Student: The target is a carrier domain-containing protein from Stenotrophomonas: MRPRNVPPVAPSRRMNRPSHMNADILSNTLDSLKPIICDQTGLRPDEVHPHMRLREDLCIDSLALHAILIEVEDQWNVMPGAEQIDAAQTMADFAAAIAALRGGS

The starting nanobody, numbered sequentially along its chain, is: QVQLAESGGGLVQPGGSLRLSCSASGGTSDILKMGWYRQAPGKQRELVASILLVGRARTNYADSVKGRFTISRDNVEKRVYLEMNNLKPEDTAVYYCNARGLYTQYWGQGTQVTVSS

Predicted complex (target, then binder):
């Protein structure tokens, strides 16, 4: 005879779904960011990779970054905060910040 | 304070053409993107066309106007133009100039476009 006295699982501890869900959104975000970055930098798609640093490798200055953010907002209706933007060194970091906003809405 | 000045609206027959112009003045240094929205009576305001003012001139068009409308820019004057060709009665609306920065947005007063025989 099994007791039915199982406490409910707290939803907040299970809100961070497995990385598979974030990886799908992250991959889609990276794919969509590439053409936006190419338009602002003049780079070809084969010259843009997730590990590249926004400023040092992709040569994205503050004005170009702001233009990219406007396009991100137009596409997904999300806007990373200034601290998230400042913390993002690479294209992958930037995409991860955007993907997190897309997934947590 | 940014002010937007629109011109070029009016009455035109179906198949006709109009050219809208919008200039931004005042503290315009934060403006990154300009374009037009339109609103017909009883409908929600919708994007018609937009263009980035920095970097490459990346444009965006509503599907209903692709191939008929062309947006262009003058970055020095902070001015944009909308060439509207092959106008249809469903293009009848008030057209609003829009200007956006990262955290700012500005609207013009609107200009009426009426496509009617």
């Amino acid at each position: 005879m099994r007791p039915r006295n199982v406490p409910p699982v707290a939803p907040s501890r299970r809100m961070n779904r497995p990385s598979h869900m974030n990886a799908d959104i992250l991959s889609n975000t990276l794919d969509s960011l590439k053409p936006i970055i190419c338009d602002q930098t003049g780079l070809r798609p084969d010259e843009v990779h997730p590990h590249m640093r926004l400023r040092e490798d992709l040569c994205i200055d503050s004005l170009a970054l702001h233009a990219i953010l406007i396009e991100v907002e137009d596409q997904w209706n999300v806007m990373p905060g200034a601290e998230q933007i400042d913390a993002a060194q690479t294209m992958a970091d930037f995409a991860a910040a955007i993907a997190a906003l897309r997934g947590g809405s | 304070q940014v002010q937007l000045a629109e011109s070029g609206g009016g009455l035109v027959q179906p198949g006709g053409s109009l050219r809208l112009s919008c200039s931004a003045s005042g503290g315009t240094s934060d403006i990154l993107k300009m374009g037009w929205y339109r609103q017909a009576p009883g409908k929600q305001r919708e994007l018609v066309a937009s263009i980035l003012l920095v970097g490459r001139a990346r444009t965006n068009y509503a599907d209903s106007v692709k191939g008929r409308f062309t947006i262009s820019r003058d970055n020095v004057e902070k001015r944009v133009y909308l060439e509207m060709n092959n106008l249809k009665p469903e293009d009848t609306a008030v057209y609003y100039c829009n200007a956006r920065g990262l955290y700012t947005q500005y609207w013009g007063q609107g200009t009426q476009v009426t496509v009617s025989s």

Where do they meet?

Tutor: On a mostly helical target surface, where Leu63, Ala67, Leu69 and Ile70 offer nonpolar contact and Asp39, Glu71, Glu73 and Asp74 carry negative charge. All structures and binding changes here are computed, not measured. Edited residues are always the binder's, and the partners they touch are the target's.

Student: The first mutant changes Lys33 to Arg in CDR1 and Arg56 to Pro in CDR2. Lys33 forms salt bridges with Glu71 and Asp74, and Arg56 rests against Asp39. What happens?

Tutor: Predicted affinity is lower than for the start, our running best. No reliable pose emerges, so the cause is unclear.

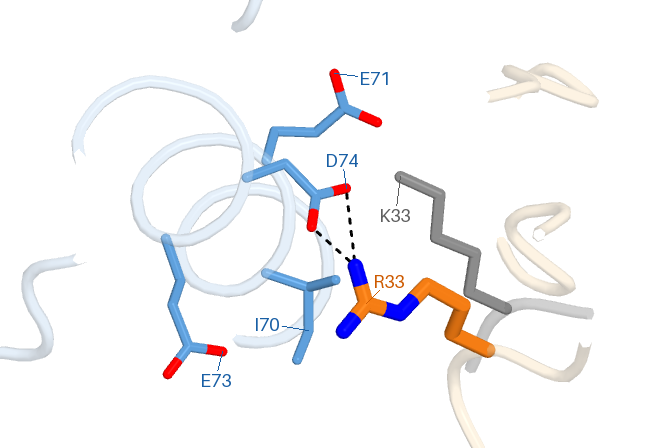
Lys33 to Arg near Glu71 and Asp74, with the old side chain gray, the new one orange and target residues blue. Each close-up shows one of several predicted models, with close polar atoms joined by dashes; the text goes by what most predictions agree on, which may be fewer bonds.

Student: What about Leu52 to Arg with Arg58 to Ile, both in CDR2? Leu52 lies against Glu71, while Arg58 pairs with Asp39 and Glu71.

Tutor: Predicted affinity is far lower, and the binder cannot be placed confidently. Moving the positive charge may suit this surface poorly, but either edit could be responsible.

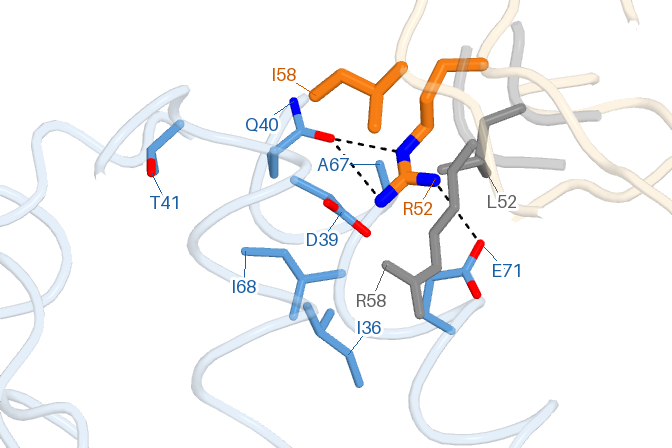
Leu52 to Arg and Arg58 to Ile near Asp39, Ala67 and Glu71.

Student: And Val54 to Ile with Tyr103 to Phe? Val54 in CDR2 touches Leu63 and Ala67; Tyr103 in CDR3 grazes Met79 and Pro80.

Tutor: This mutant has lower predicted affinity. Ile54 keeps the same partners and Phe103 still brushes Met79, so the contacts explain little.

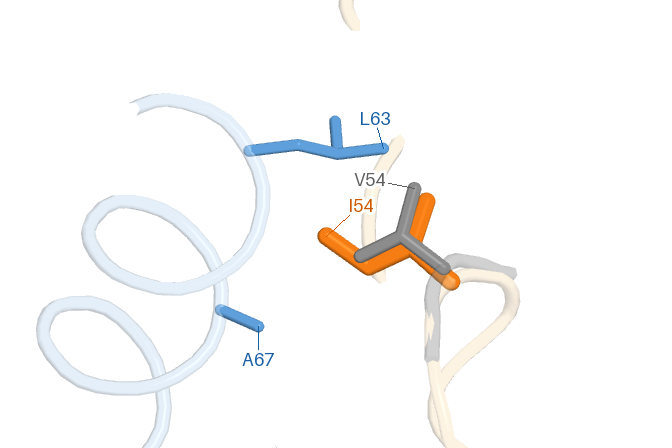
Val54 to Ile beside Leu63 and Ala67.

Student: Next is Arg56 to His, beside Asp39, with Arg100 to Gln. Arg100 in CDR3 makes salt bridges to Glu73 and Asp74.

Tutor: Predicted affinity ends up far lower, with no trustworthy pose. Both edits remove positive charge facing acidic residues, a plausible cause.

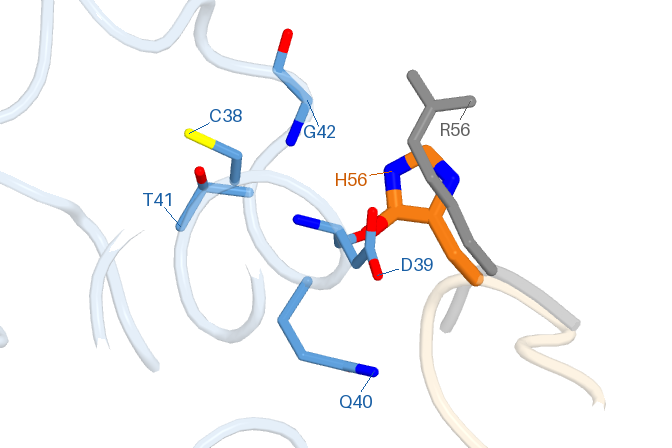
Arg56 to His near Asp39 and Gln40.

Student: How about Leu32 to Val with Arg58 to Trp? Leu32 in CDR1 sits against His66 and Ile70, and Arg58 bridges Asp39 and Glu71.

Tutor: The result is much lower predicted affinity and an uncertain pose. Valine may reach too little, or tryptophan may fit badly.

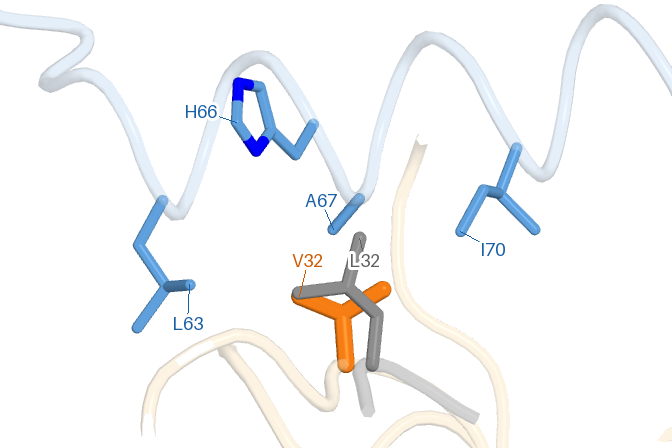
Leu32 to Val near His66 and Ile70.

Student: What does Lys33 to Arg do alone, where lysine pairs with Glu71 and Asp74?

Tutor: Predicted affinity is lower. Arg33 keeps Asp74 and touches Ile70 but loses Glu71. The charge is unchanged, so its broader tip probably fits less well.

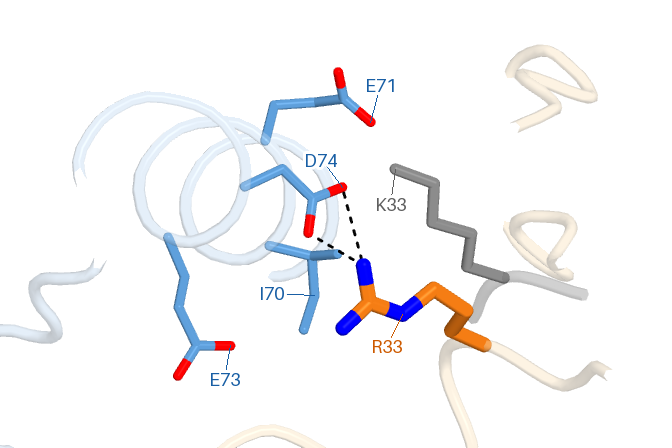
Lys33 to Arg among Ile70, Glu71, Glu73 and Asp74.

Student: And the reverse swap, Arg58 to Lys, at the bridges to Asp39 and Glu71?

Tutor: Predicted affinity is about the same, so the start remains the running best. Lys58 keeps those bridges, suggesting either cation serves. Elsewhere, binder Arg56 gains contact with target Gln40, while binder Lys33 loses Glu71.

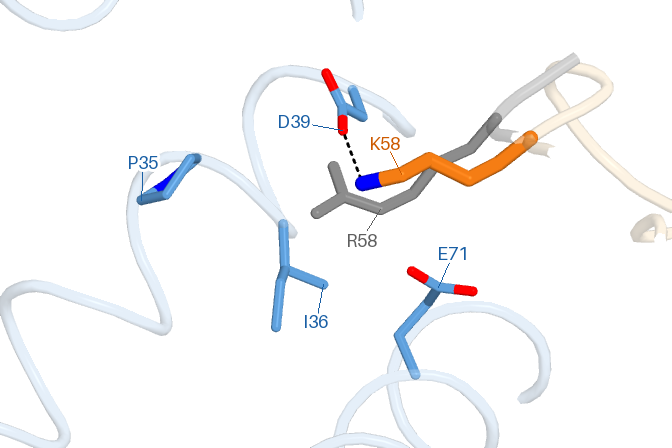
Arg58 to Lys near Asp39 and Glu71.

Student: Now Leu52 to His, against Glu71, with Leu102 to Trp. Leu102 in CDR3 nestles against His66, Leu69 and Met79.

Tutor: Predicted affinity is far lower, without a dependable pose. Rigid rings may fit poorly where leucines sat, though the edits cannot be separated.

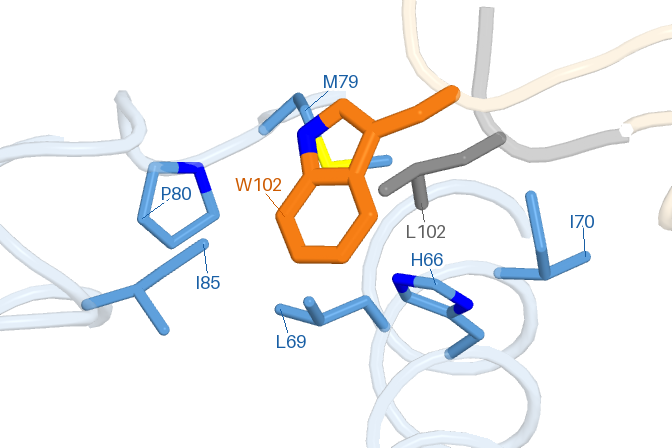
Leu102 to Trp near His66, Leu69 and Met79.

Student: What of Gly55 to Asn in CDR2 with Gly101 to Glu in CDR3? Gly55 only skims Gln40, and Gly101 skims Ile70.

Tutor: Predicted affinity is higher, and this becomes the running best. Asn55 hydrogen-bonds to the side chain and backbone of Gln40 and touches Ala64, while Glu101 still hardly meets Ile70. The backbone of binder Arg56 also bonds to Gln40, and binder Leu52 reaches Ile70. Binder Lys33 loses Glu71, Arg56 its packing on Asp39, and Arg100 its bridge to Asp74. The bonds around Gln40 are a likely reason, but neither edit appears alone.

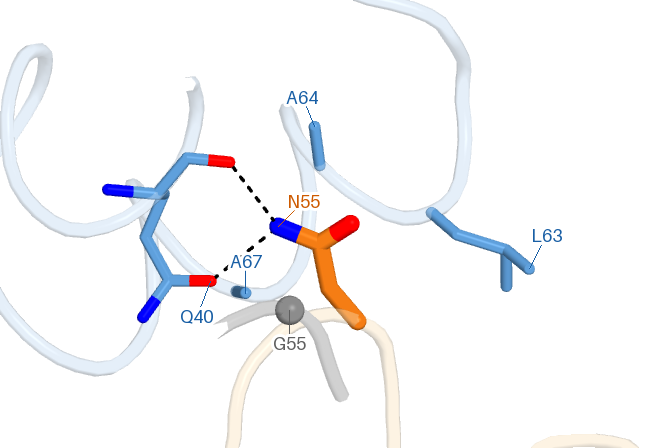
Gly55 to Asn near Gln40 and Ala64.

Student: On that background, what about Leu52 to Asp with Arg100 to Gly? Leu52 touches Ile70 and Glu71; Arg100 touches Ile70 and pairs with Glu73.

Tutor: Predicted affinity is much lower, and the pose is unresolved. Adding an acid near Glu71 while removing a cation probably clashes with this acidic surface.

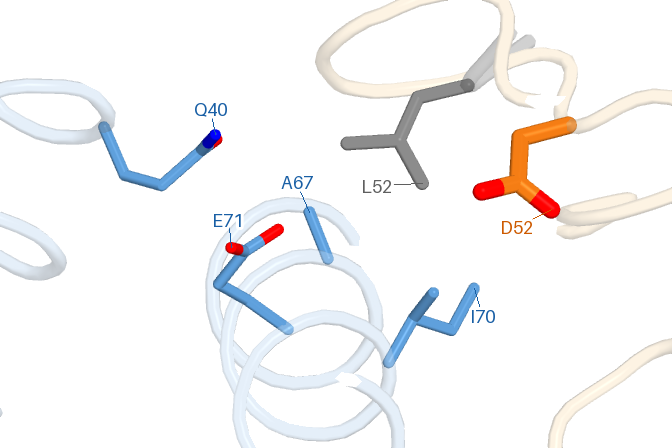
Leu52 to Asp near Ile70 and Glu71.

Student: And Arg58 to Leu alone, at the bridges to Asp39 and Glu71?

Tutor: It gives lower predicted affinity. Leu58 merely leans on Glu71, apparently offering too little to replace the salt bridges.

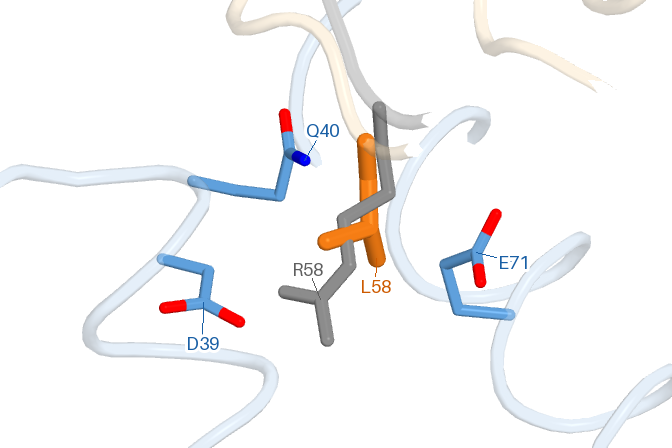
Arg58 to Leu near Asp39 and Glu71.

Student: What about Val54 to Phe? In the running best, the valine contacts Leu63.

Tutor: Predicted affinity is lower. Phe54 spreads across Leu63, Ala64 and Ala67, and binder Leu102 gains His66. However, binder Asn55 loses Ala64, and binder Arg56 loses Gln40. The ring may displace its own loop, so added contact need not help.

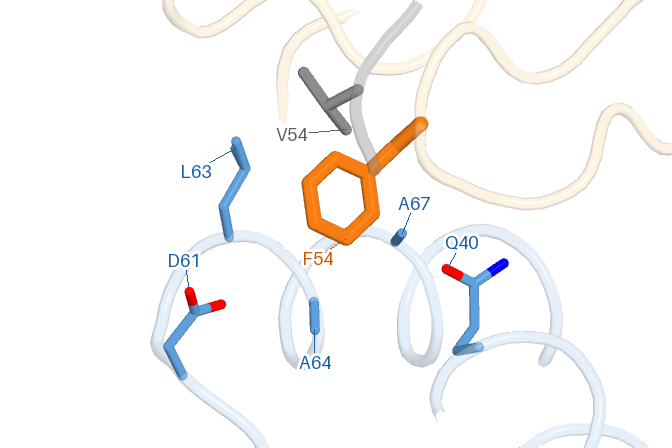
Val54 to Phe near Leu63, Ala64 and Ala67.

Student: Next comes Leu32 to Ser with Lys33 to Arg. Leu32 touches His66 and Ile70; Lys33 touches Ile70 and pairs with Asp74.

Tutor: Far lower predicted affinity follows, with no convincing pose. Arg33 alone cost less on the earlier background, hinting that losing leucine's nonpolar bulk adds to the damage.

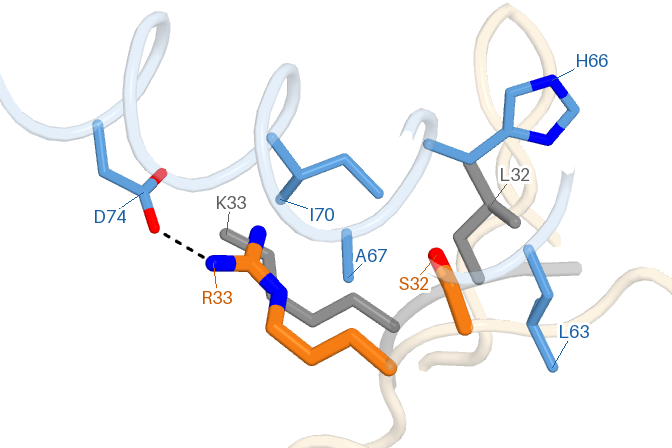
Leu32 to Ser and Lys33 to Arg near His66, Ile70 and Asp74.

Student: And Arg58 to Phe with Leu102 to Phe? Arg58 bridges Asp39 and Glu71, while Leu102 contacts Leu69 and Met79.

Tutor: Predicted affinity is essentially unchanged, and the running best stands. Phe58 lies against Pro35, Ile36 and Glu71, and Phe102 adds His66 and Ile70, with contacts shifting elsewhere too. New packing may offset the lost salt bridges, though each ring's share is unknown.

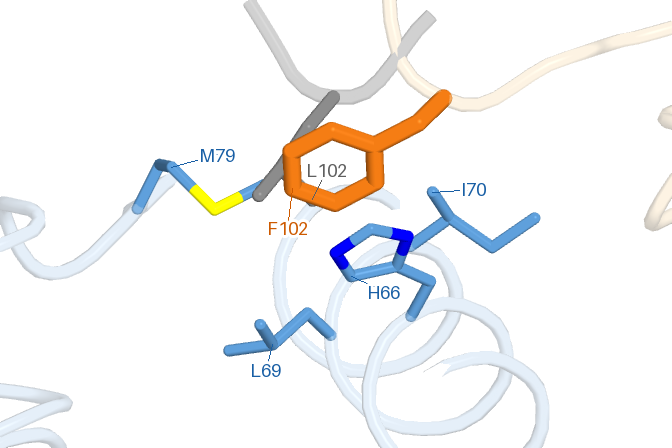
Leu102 to Phe among His66, Leu69, Ile70 and Met79.

Student: What about Lys33 to Asn, where lysine touches Ile70 and pairs with Asp74?

Tutor: Predicted affinity comes out lower. Asn33 keeps Ile70 but cannot form a salt bridge. Binder Ser50 picks up a hydrogen bond to Asp74, seemingly an inadequate substitute.

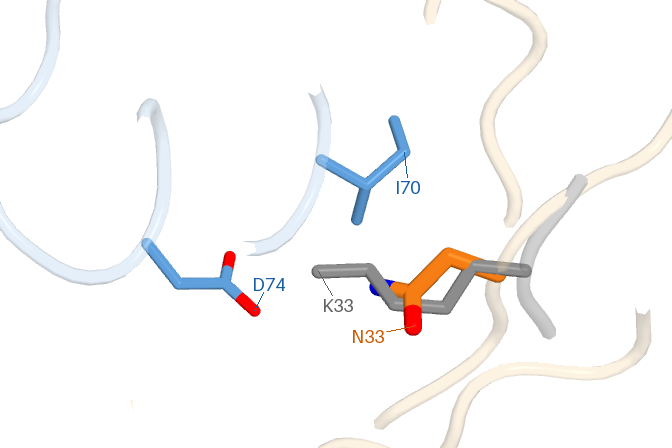
Lys33 to Asn beside Ile70 and Asp74.

Student: And Leu52 to Met, where leucine rests on Ile70 and Glu71?

Tutor: Predicted affinity is higher, making this the running best. Met52 keeps those partners and adds Ala67. Binder Lys33 regains Glu71, binder Leu32 reaches Leu63, and the backbone of binder Val54 bonds to Gln40, although Asn55 loses Ala64 and Arg56 loses Gln40. The flexible, unbranched methionine probably settles better against the helix.

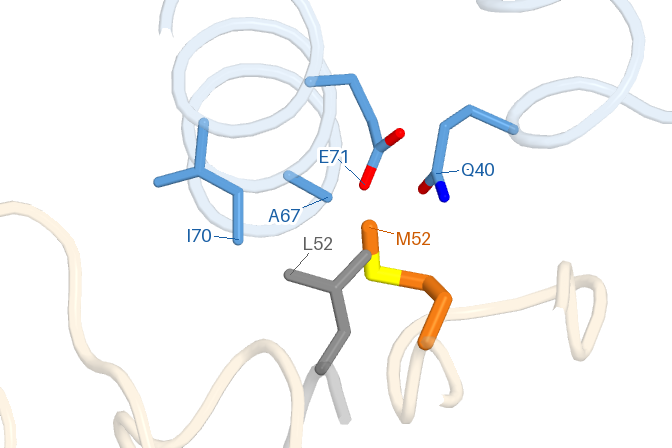
Leu52 to Met near Ala67, Ile70 and Glu71.

Student: Which design is best overall?

Tutor: That one, carrying Leu52 to Met, Gly55 to Asn and Gly101 to Glu. Its predicted affinity is far higher than the start's, and its modelled interface is confident: QVQLAESGGGLVQPGGSLRLSCSASGGTSDILKMGWYRQAPGKQRELVASIMLVNRARTNYADSVKGRFTISRDNVEKRVYLEMNNLKPEDTAVYYCNARELYTQYWGQGTQVTVSS

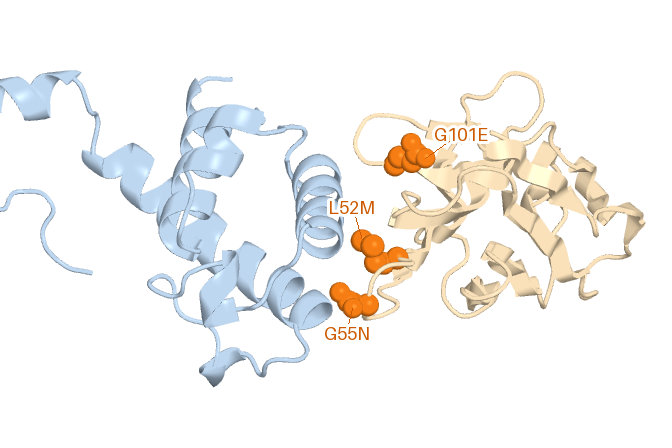
The final complex, with the target pale blue, the binder pale orange and side chains changed from the start as orange spheres.

Student: So what does this target want from a binder?

Tutor: The predictions favor nonpolar side chains along the target's Leu63 to Ile70 stretch: binder Leu32, a flexible Met52, a compact Val54, and Leu102, which also reaches Met79. Around these, they favor cations facing the target's acids: Lys33 for Glu71 and Asp74, Arg56 for Asp39, Arg or Lys at 58 for Asp39 and Glu71, and Arg100 for Glu73 and Asp74. Binder Asn55 supplies hydrogen bonds to target Gln40, though it shares credit with Glu101.

They disfavor arginine or asparagine at 33, leucine at 58 and phenylalanine at 54, whereas phenylalanines at 58 and 102 together are tolerated. Shrinking Leu32, putting charge or histidine at 52, and replacing Arg56 or Arg100 also look worth avoiding, but that evidence comes only from paired edits.